Editing a nanobody against the S1 motif domain of bS1

The target was the S1 motif domain of small ribosomal subunit protein bS1 from Rhizobium meliloti. All structures and binding outcomes here were computed, and none were measured.

Target sequence: GKKISGTVTNITDYGAFVELEPGIEGLIHISEMSWTKKNVHPGKILSTSQEVDVVVLEVDPTKRRISLGLK

Starting nanobody (VHH): QVQLVESGGGLVQAGGSLRLSCAASGSTDGIDATGWYRQAPGKQRELVAVISSIGATWYADSVEGRSTISSDNAKNTVYLQLSSLKPEDTAVYYCNALWRDRGPSRPTTHYWGQGTQVTVSS

The two are predicted to dock like this:
Amino acid sequence: GKKISGTVTNITDYGAFVELEPGIEGLIHISEMSWTKKNVHPGKILSTSQEVDVVVLEVDPTKRRISLGLK
Amino acid sequence: QVQLVESGGGLVQAGGSLRLSCAASGSTDGIDATGWYRQAPGKQRELVAVISSIGATWYADSVEGRSTISSDNAKNTVYLQLSSLKPEDTAVYYCNALWRDRGPSRPTTHYWGQGTQVTVSS
Repeated sequence: GKKISGTVTNITDYGAFVELEPGIEGLIHISEMSWTKKNVHPGKILSTSQEVDVVVLEVDPTKRRISLGLK
Repeated sequence: QVQLVESGGGLVQAGGSLRLSCAASGSTDGIDATGWYRQAPGKQRELVAVISSIGATWYADSVEGRSTISSDNAKNTVYLQLSSLKPEDTAVYYCNALWRDRGPSRPTTHYWGQGTQVTVSS
């Protein structure tokens, strides 16, 4: 649950990738954007190169994944 | 490389239910999320439901309350249970996997299945 800042690097139908540090990236799943939702595409919520405050939800060391939430 | 195979479509009466399956094979460890899209004749393809690798789910308003997306990680299979089906749900349903390449700055890759037809009669 640590709160950190990152930069949006890529936006997909399923969410947005955020670079937390050089070479370290996590995914904000579309369900974590739902407090502003109603079939809103992630690209209507976030833009590439945008700085965002995120919360680390899960790190999967086996699959080397970082799951993020939008603060 | 990831291959996706959909199954479970068919003809069903309005008010009925179907369970769609999306079996993944290949480099499945790289899948970050799996979603179901549908495309009705003459309409644009629309996202129906998504499940992330950690089990987080999202549903389009058109199916919320009438659908459940779930996963069986041991079988590398994602399911979409549709209930209270309406003629408006008639479409080809496509499974899609969001796959992450090595390194965070690389483009994402989406793998598609070939689709399974769902037909809801009145």

Numbering is sequential along each chain, not by an antibody scheme. The starting binder, the first lead, surrounded target Y14 with A33, G35, Y37, L47, V50, N96, L98 and H110. CDR1 held target R65 through backbone hydrogen bonds and a salt bridge from D32. CDR2 lay across target H29, S31, E58 and S67, while L98 and R100 of CDR3 rested on target F17.

Our model estimated that G35I/S53T greatly diminished binding. Binder G35 had made a backbone hydrogen bond to target Y14, and S53 had touched target R65. The mutant could not be placed reliably. Isoleucine may have crowded the Y14 site, though neither edit was tested alone.

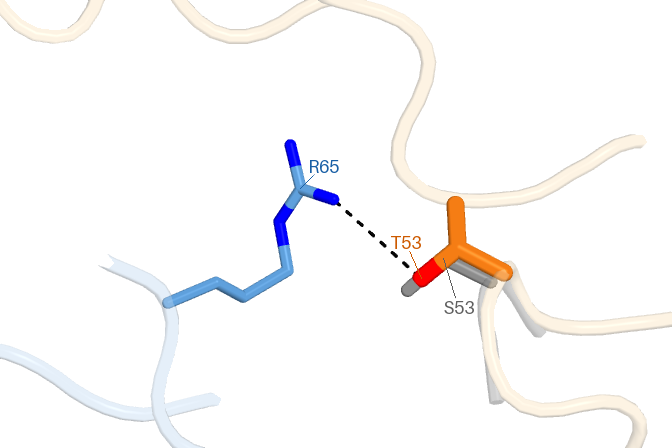
S53T beside target R65, with the old side chain gray, the new one orange and target residues blue. In every panel, a dashed line is a polar contact in that particular model; a bond that most other predictions lack is treated as absent in the text.

The binder with L98V/R100Y was predicted to underperform the current lead. Both original residues had contacted target F17, and L98 also met Y14. A shorter valine might have reached those rings less well, but there was no dependable pose to check.

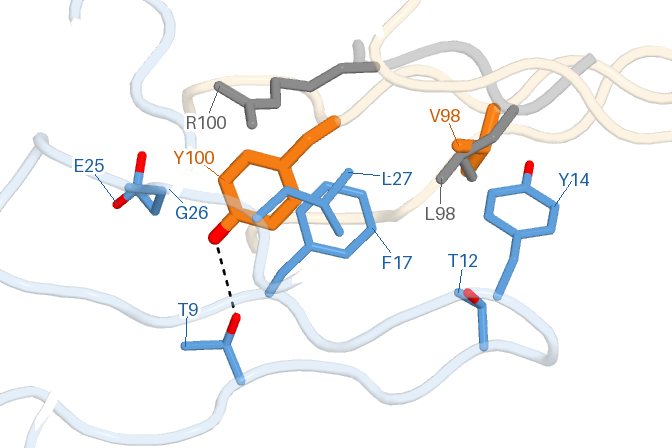
L98V/R100Y near target Y14, F17 and E25.

Binding-wise, the V50L/N96Y/R100S mutant was modelled as severely impaired, with no trustworthy pose. Binder V50 had sat against target Y14 and H29, N96 had hydrogen-bonded to Y14, and R100 had covered F17. Enlarging two neighbours of Y14 could have overfilled its pocket, while serine offered F17 little surface.

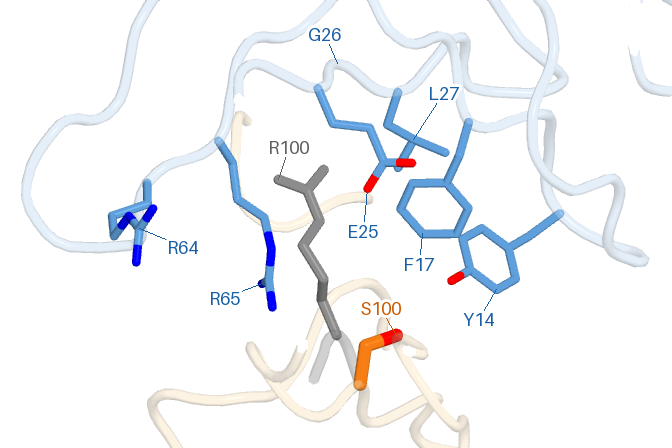
R100S near target F17, E25 and R65.

The G35D/S52D mutant was compared with the current lead, and its predicted binding was judged far worse. The edits put carboxylates where the binder had met target Y14 and H29. Burying charge is costly, but the uncertain pose left that explanation a guess.

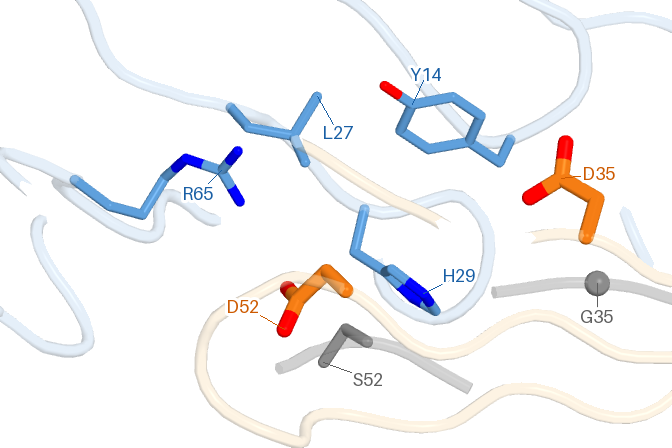
G35D/S52D near target Y14 and H29.

G30D/T57I appeared, in the model, to have little effect on binding. Before and after, binder position 30 only grazed target R65, and position 57 only grazed target H29 and S31. Neither edit was kept.

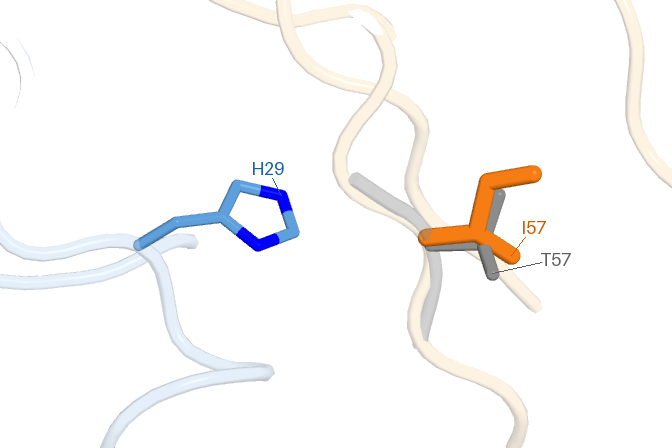
T57I beside target H29.

When L98M/R100K went into the binder, predicted affinity rose. M98 kept target Y14 and F17 and also reached T12. K100 stayed on F17 while adding a hydrogen bond to target N10 and a salt bridge to E25. Binder R102 and G103 also engaged E25, although H110 left Y14. The flexible chains seemed to suit an aromatic patch with an acidic edge. This became the current lead.

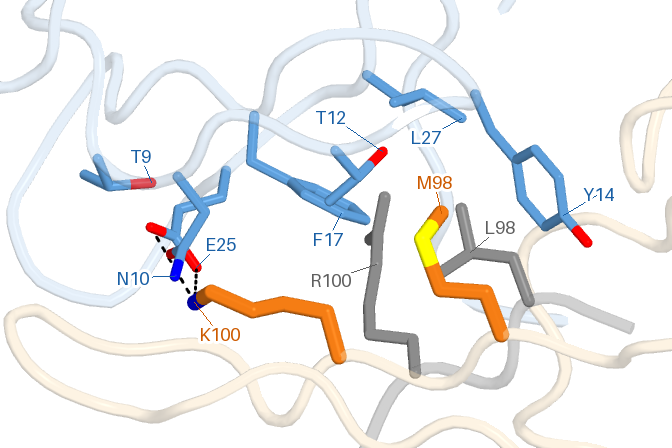
L98M/R100K among target N10, T12, F17 and E25.

Our model estimated that D32A/I54L sharply diminished binding. Binder D32 had touched target F17 and paired with R65, while I54 had lain against target E58 and S67. Losing the salt bridge may have mattered in this background, but no reliable pose emerged.

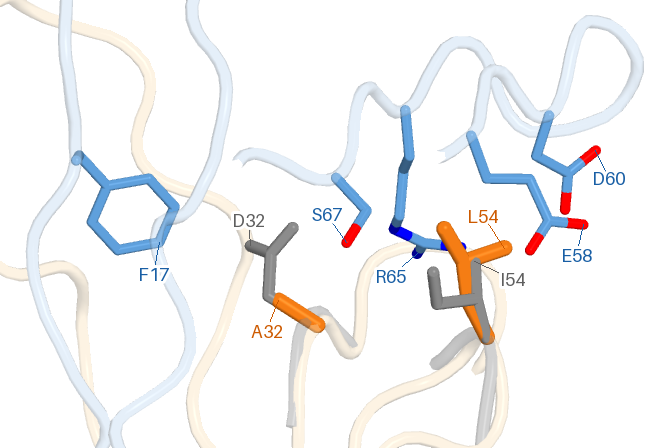
D32A/I54L laid onto the earlier pose, near target F17, E58 and R65.

The binder with I54G/K100R was expected to underperform the current lead. G54 gave up target S67 and scarcely reached E58. R100 retained target F17 and the E25 salt bridge but lost N10, and binder R102 and G103 let go of E25. Either edit could have been responsible.

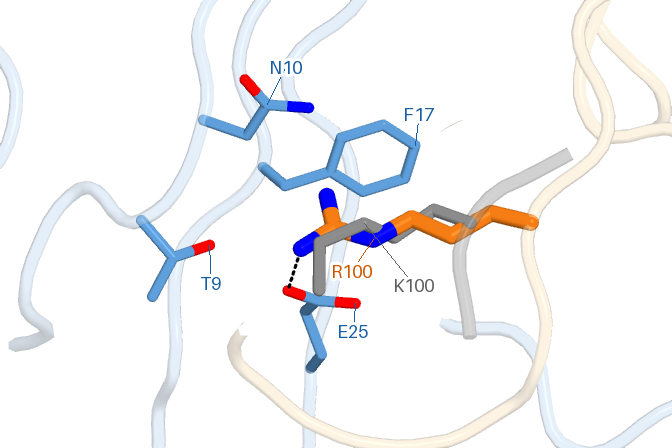
K100R near target N10, F17 and E25.

Binding-wise, the D29P/K100Y mutant was computed to be impaired. P29 lost a salt bridge to target K63 and a backbone hydrogen bond to R65. Y100 hydrogen-bonded to target T9 and still contacted N10, F17 and E25, but without a salt bridge. A new pairing of binder R106 with target E19 apparently did not compensate.

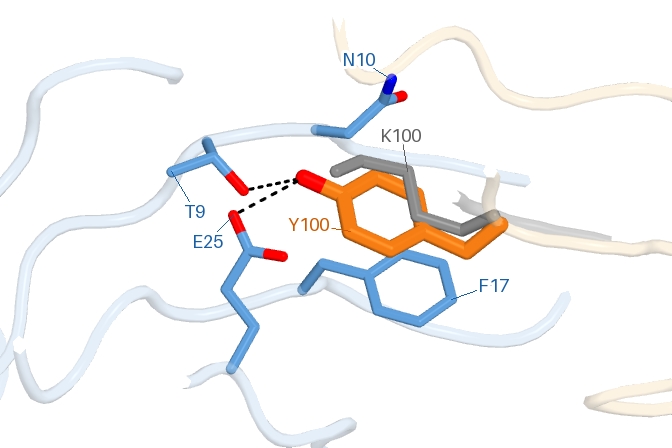
K100Y near target T9, N10, F17 and E25.

The S52T/G103Y mutant was set against the current lead, and its modelled binding was judged about equivalent. T52 added a hydrogen bond to target H29. Y103 traded a backbone bond to target E25 for contacts with G23, I24 and R64. Contacts also shifted elsewhere, so gains and losses may have cancelled. The lead stayed as it was.

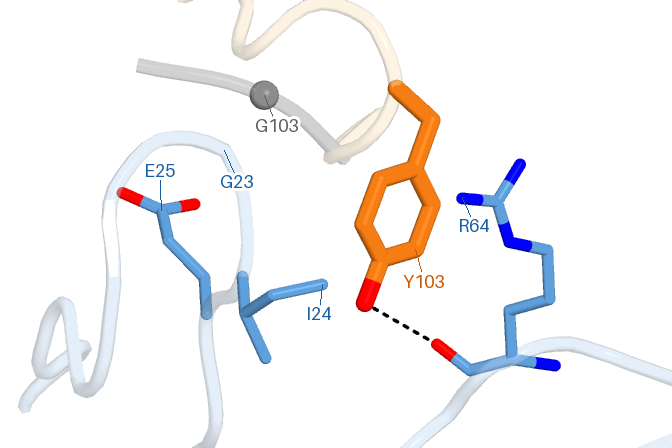
G103Y near target G23, I24, E25 and R64, with the old binder laid onto the new pose.

V50T/A56E appeared to improve predicted binding greatly. T50, close to valine in size, preserved the packing against target Y14 and H29 and added a hydrogen bond to H29. Binder position 56 moved from target H29 to target E32, an approach of like charges that did not explain a gain. Threonine offered the clearer rationale, but its effect was not isolated. Both edits joined the current lead.

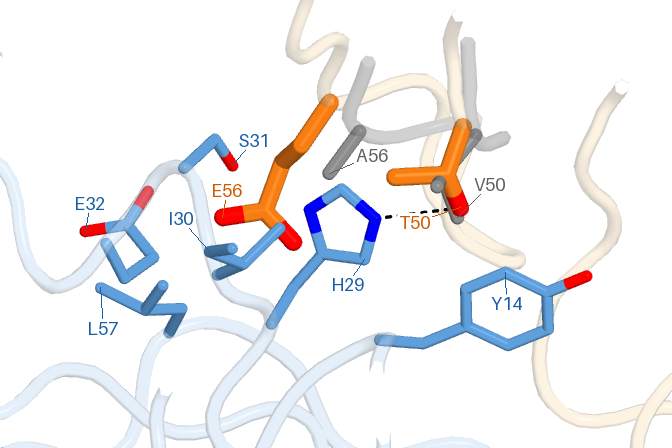
V50T/A56E near target Y14, H29 and E32.

When D29Y/S52M/G103A went into the binder, computed affinity fell steeply. Y29 exchanged a backbone bond to target R65 for a hydrogen bond to T62, and A103 made no lasting contact. M52 spread from target H29 onto L27 and S67, while binder T50 lost its hydrogen bond to H29. The bulkier methionine may have disturbed that site.

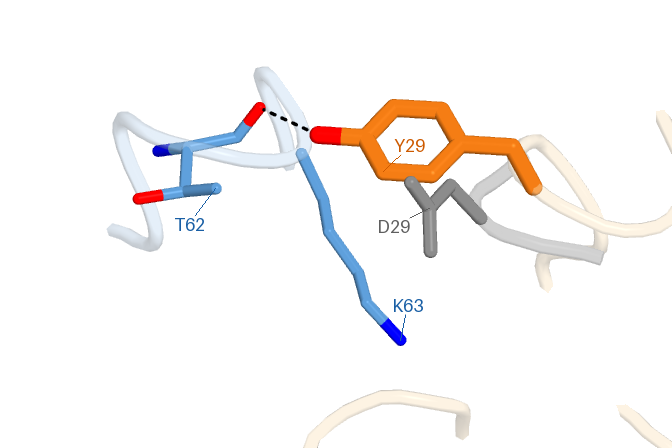
D29Y beside target T62 and K63.

Our model estimated that D32A/I54L/T108I boosted binding. A32 lost the salt bridge to target R65 but stayed on F17. L54 extended its packing from target E58 and S67 to D60 and R65, and I108 settled against target N10 and F17, which threonine had only brushed. D32A/I54L had fared badly earlier, so the difference presumably came from I108, the V50T/A56E background, or both. All three edits were carried forward.

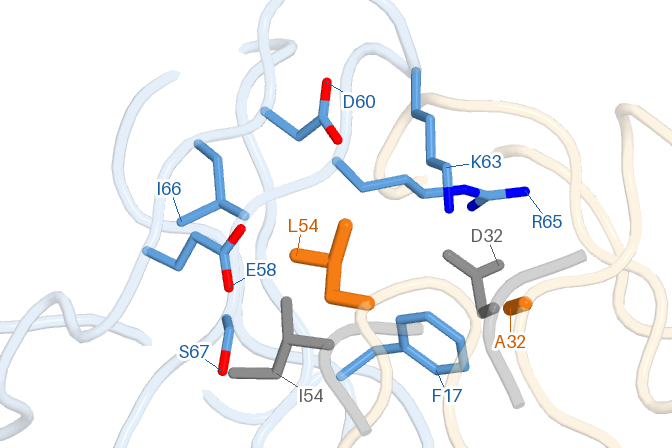
D32A/I54L near target F17, E58, D60, R65 and S67.

The binder with G103S/H110Q was predicted to fall short of the current lead. In that lead, G103 made a backbone hydrogen bond to target E25, and H110 was back against target Y14. Neither replacement held a stable contact. Glycine may have allowed a loop shape suited to reaching E25.

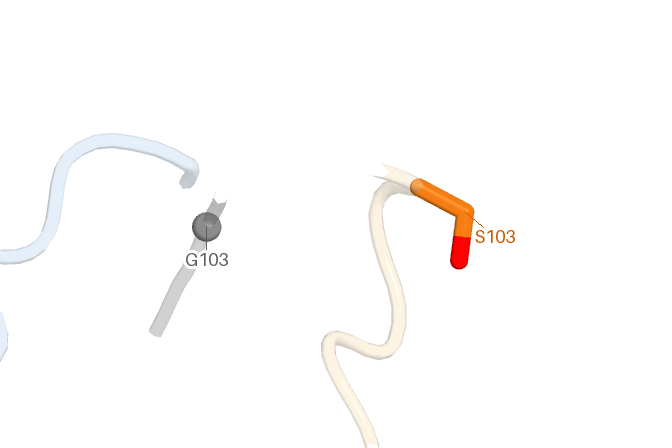
G103S, with the old binder laid onto the new pose and no target residue close enough to draw.

Binding-wise, the S52G/E56Y mutant was modelled as impaired. G52 replaced packing against target H29 with a backbone hydrogen bond. Y56 removed the like-charge approach to target E32 and packed more broadly, but lost the hydrogen bond that E56 by then made to target S67. Binder S53 and K100 also lost backbone bonds to target K63 and R65, perhaps outweighing the added surface.

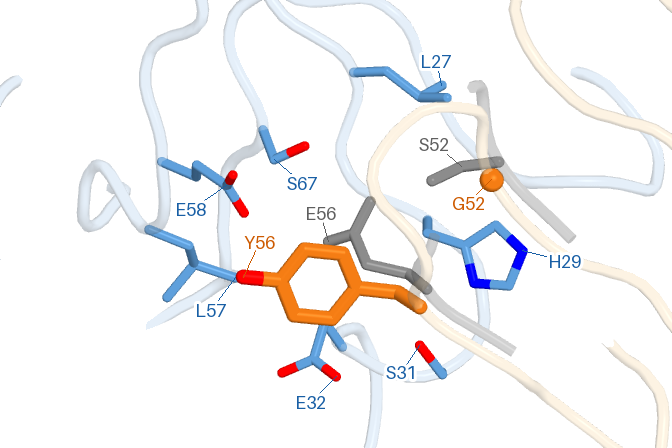
S52G/E56Y near target H29, E32, L57 and S67.

The A33T/T50F/I108H mutant was weighed against the current lead, and its predicted binding was judged far worse. Binder A33 and T50 had flanked target Y14, and I108 had covered target N10 and F17. No pose was convincing, but phenylalanine could not supply threonine's hydrogen bond to target H29, and crowding around Y14 was plausible.

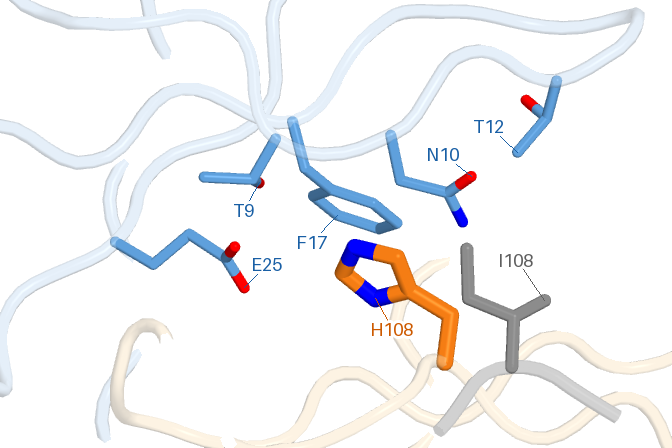
I108H near target N10, T12 and F17.

E56A/K100W appeared to impair modelled binding. A56 stayed on target H29 but lost the hydrogen bond to S67. W100 kept target F17 and the backbone bond to R65, but could not form the E25 salt bridge, and binder G103 lost its bond to E25 too. Aromatic bulk again seemed a poor substitute for lysine.

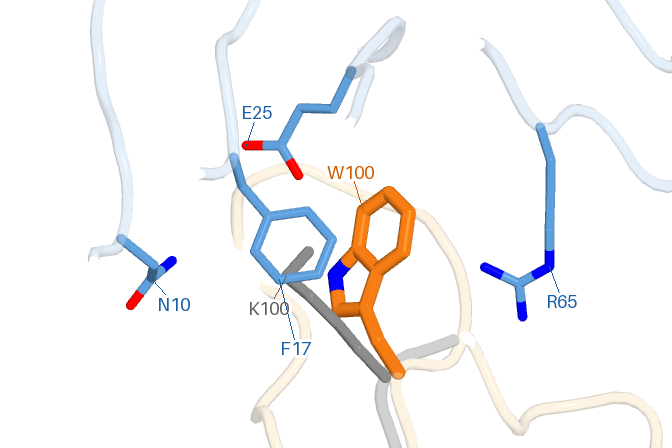
K100W near target F17, E25 and R65.

When T50I/L54Q/K100A went into the binder, expected affinity dropped sharply. The edits removed the hydroxyl facing target H29, the leucine lying on target E58 and R65, and the charge paired with target E25. The complex could not be modelled with confidence, and the three effects could not be separated.

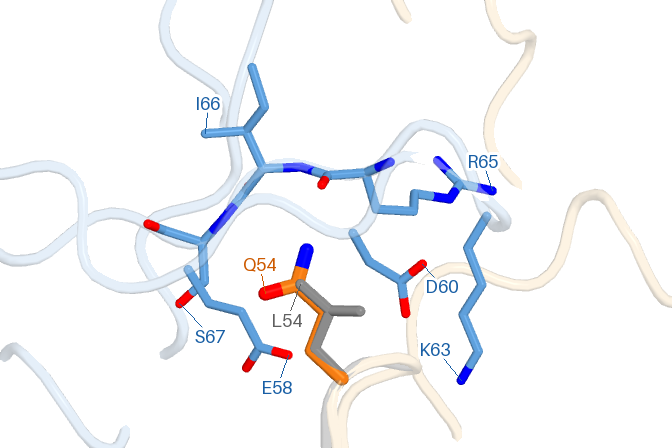
L54Q laid onto the earlier pose, near target E58, D60, R65 and S67.

The best design carried D32A/V50T/I54L/A56E/L98M/R100K/T108I. It was predicted to bind far better than the start, with a confidently modelled interface.

Final sequence: QVQLVESGGGLVQAGGSLRLSCAASGSTDGIAATGWYRQAPGKQRELVATISSLGETWYADSVEGRSTISSDNAKNTVYLQLSSLKPEDTAVYYCNAMWKDRGPSRPITHYWGQGTQVTVSS

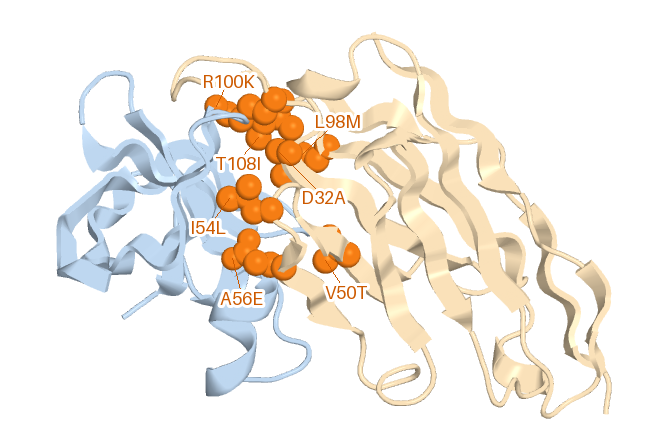
The whole final complex, with the target pale blue, the binder pale orange and side chains that differ from the start as orange spheres.

Because edits always came in groups, the preferences at single positions remained inferences. The predictions favored a close-fitting pocket for target Y14, built from small binder residues A33 and G35 together with Y37, L47, N96, M98 and H110. At target H29 they favored small hydroxyl side chains on the binder: threonine at 50, and serine or threonine at 52. Around target F17 and E25 they favored hydrophobic M98 and I108, a positively charged K100 and a flexible G103, though tyrosine at 103 was tolerated once. Near target S67, they favored an aliphatic residue at binder position 54 and glutamate at 56, despite nearby target E32. Target R65 could be held by backbone bonds and packing, with the salt bridge from binder D32 dispensable only in the later setting.

The predictions disfavored mutants with added bulk at binder positions 33, 35, 50 or 96, aspartate at 35 or 52, methionine or glycine at 52, glycine or glutamine at 54, or any of the tested replacements for K100.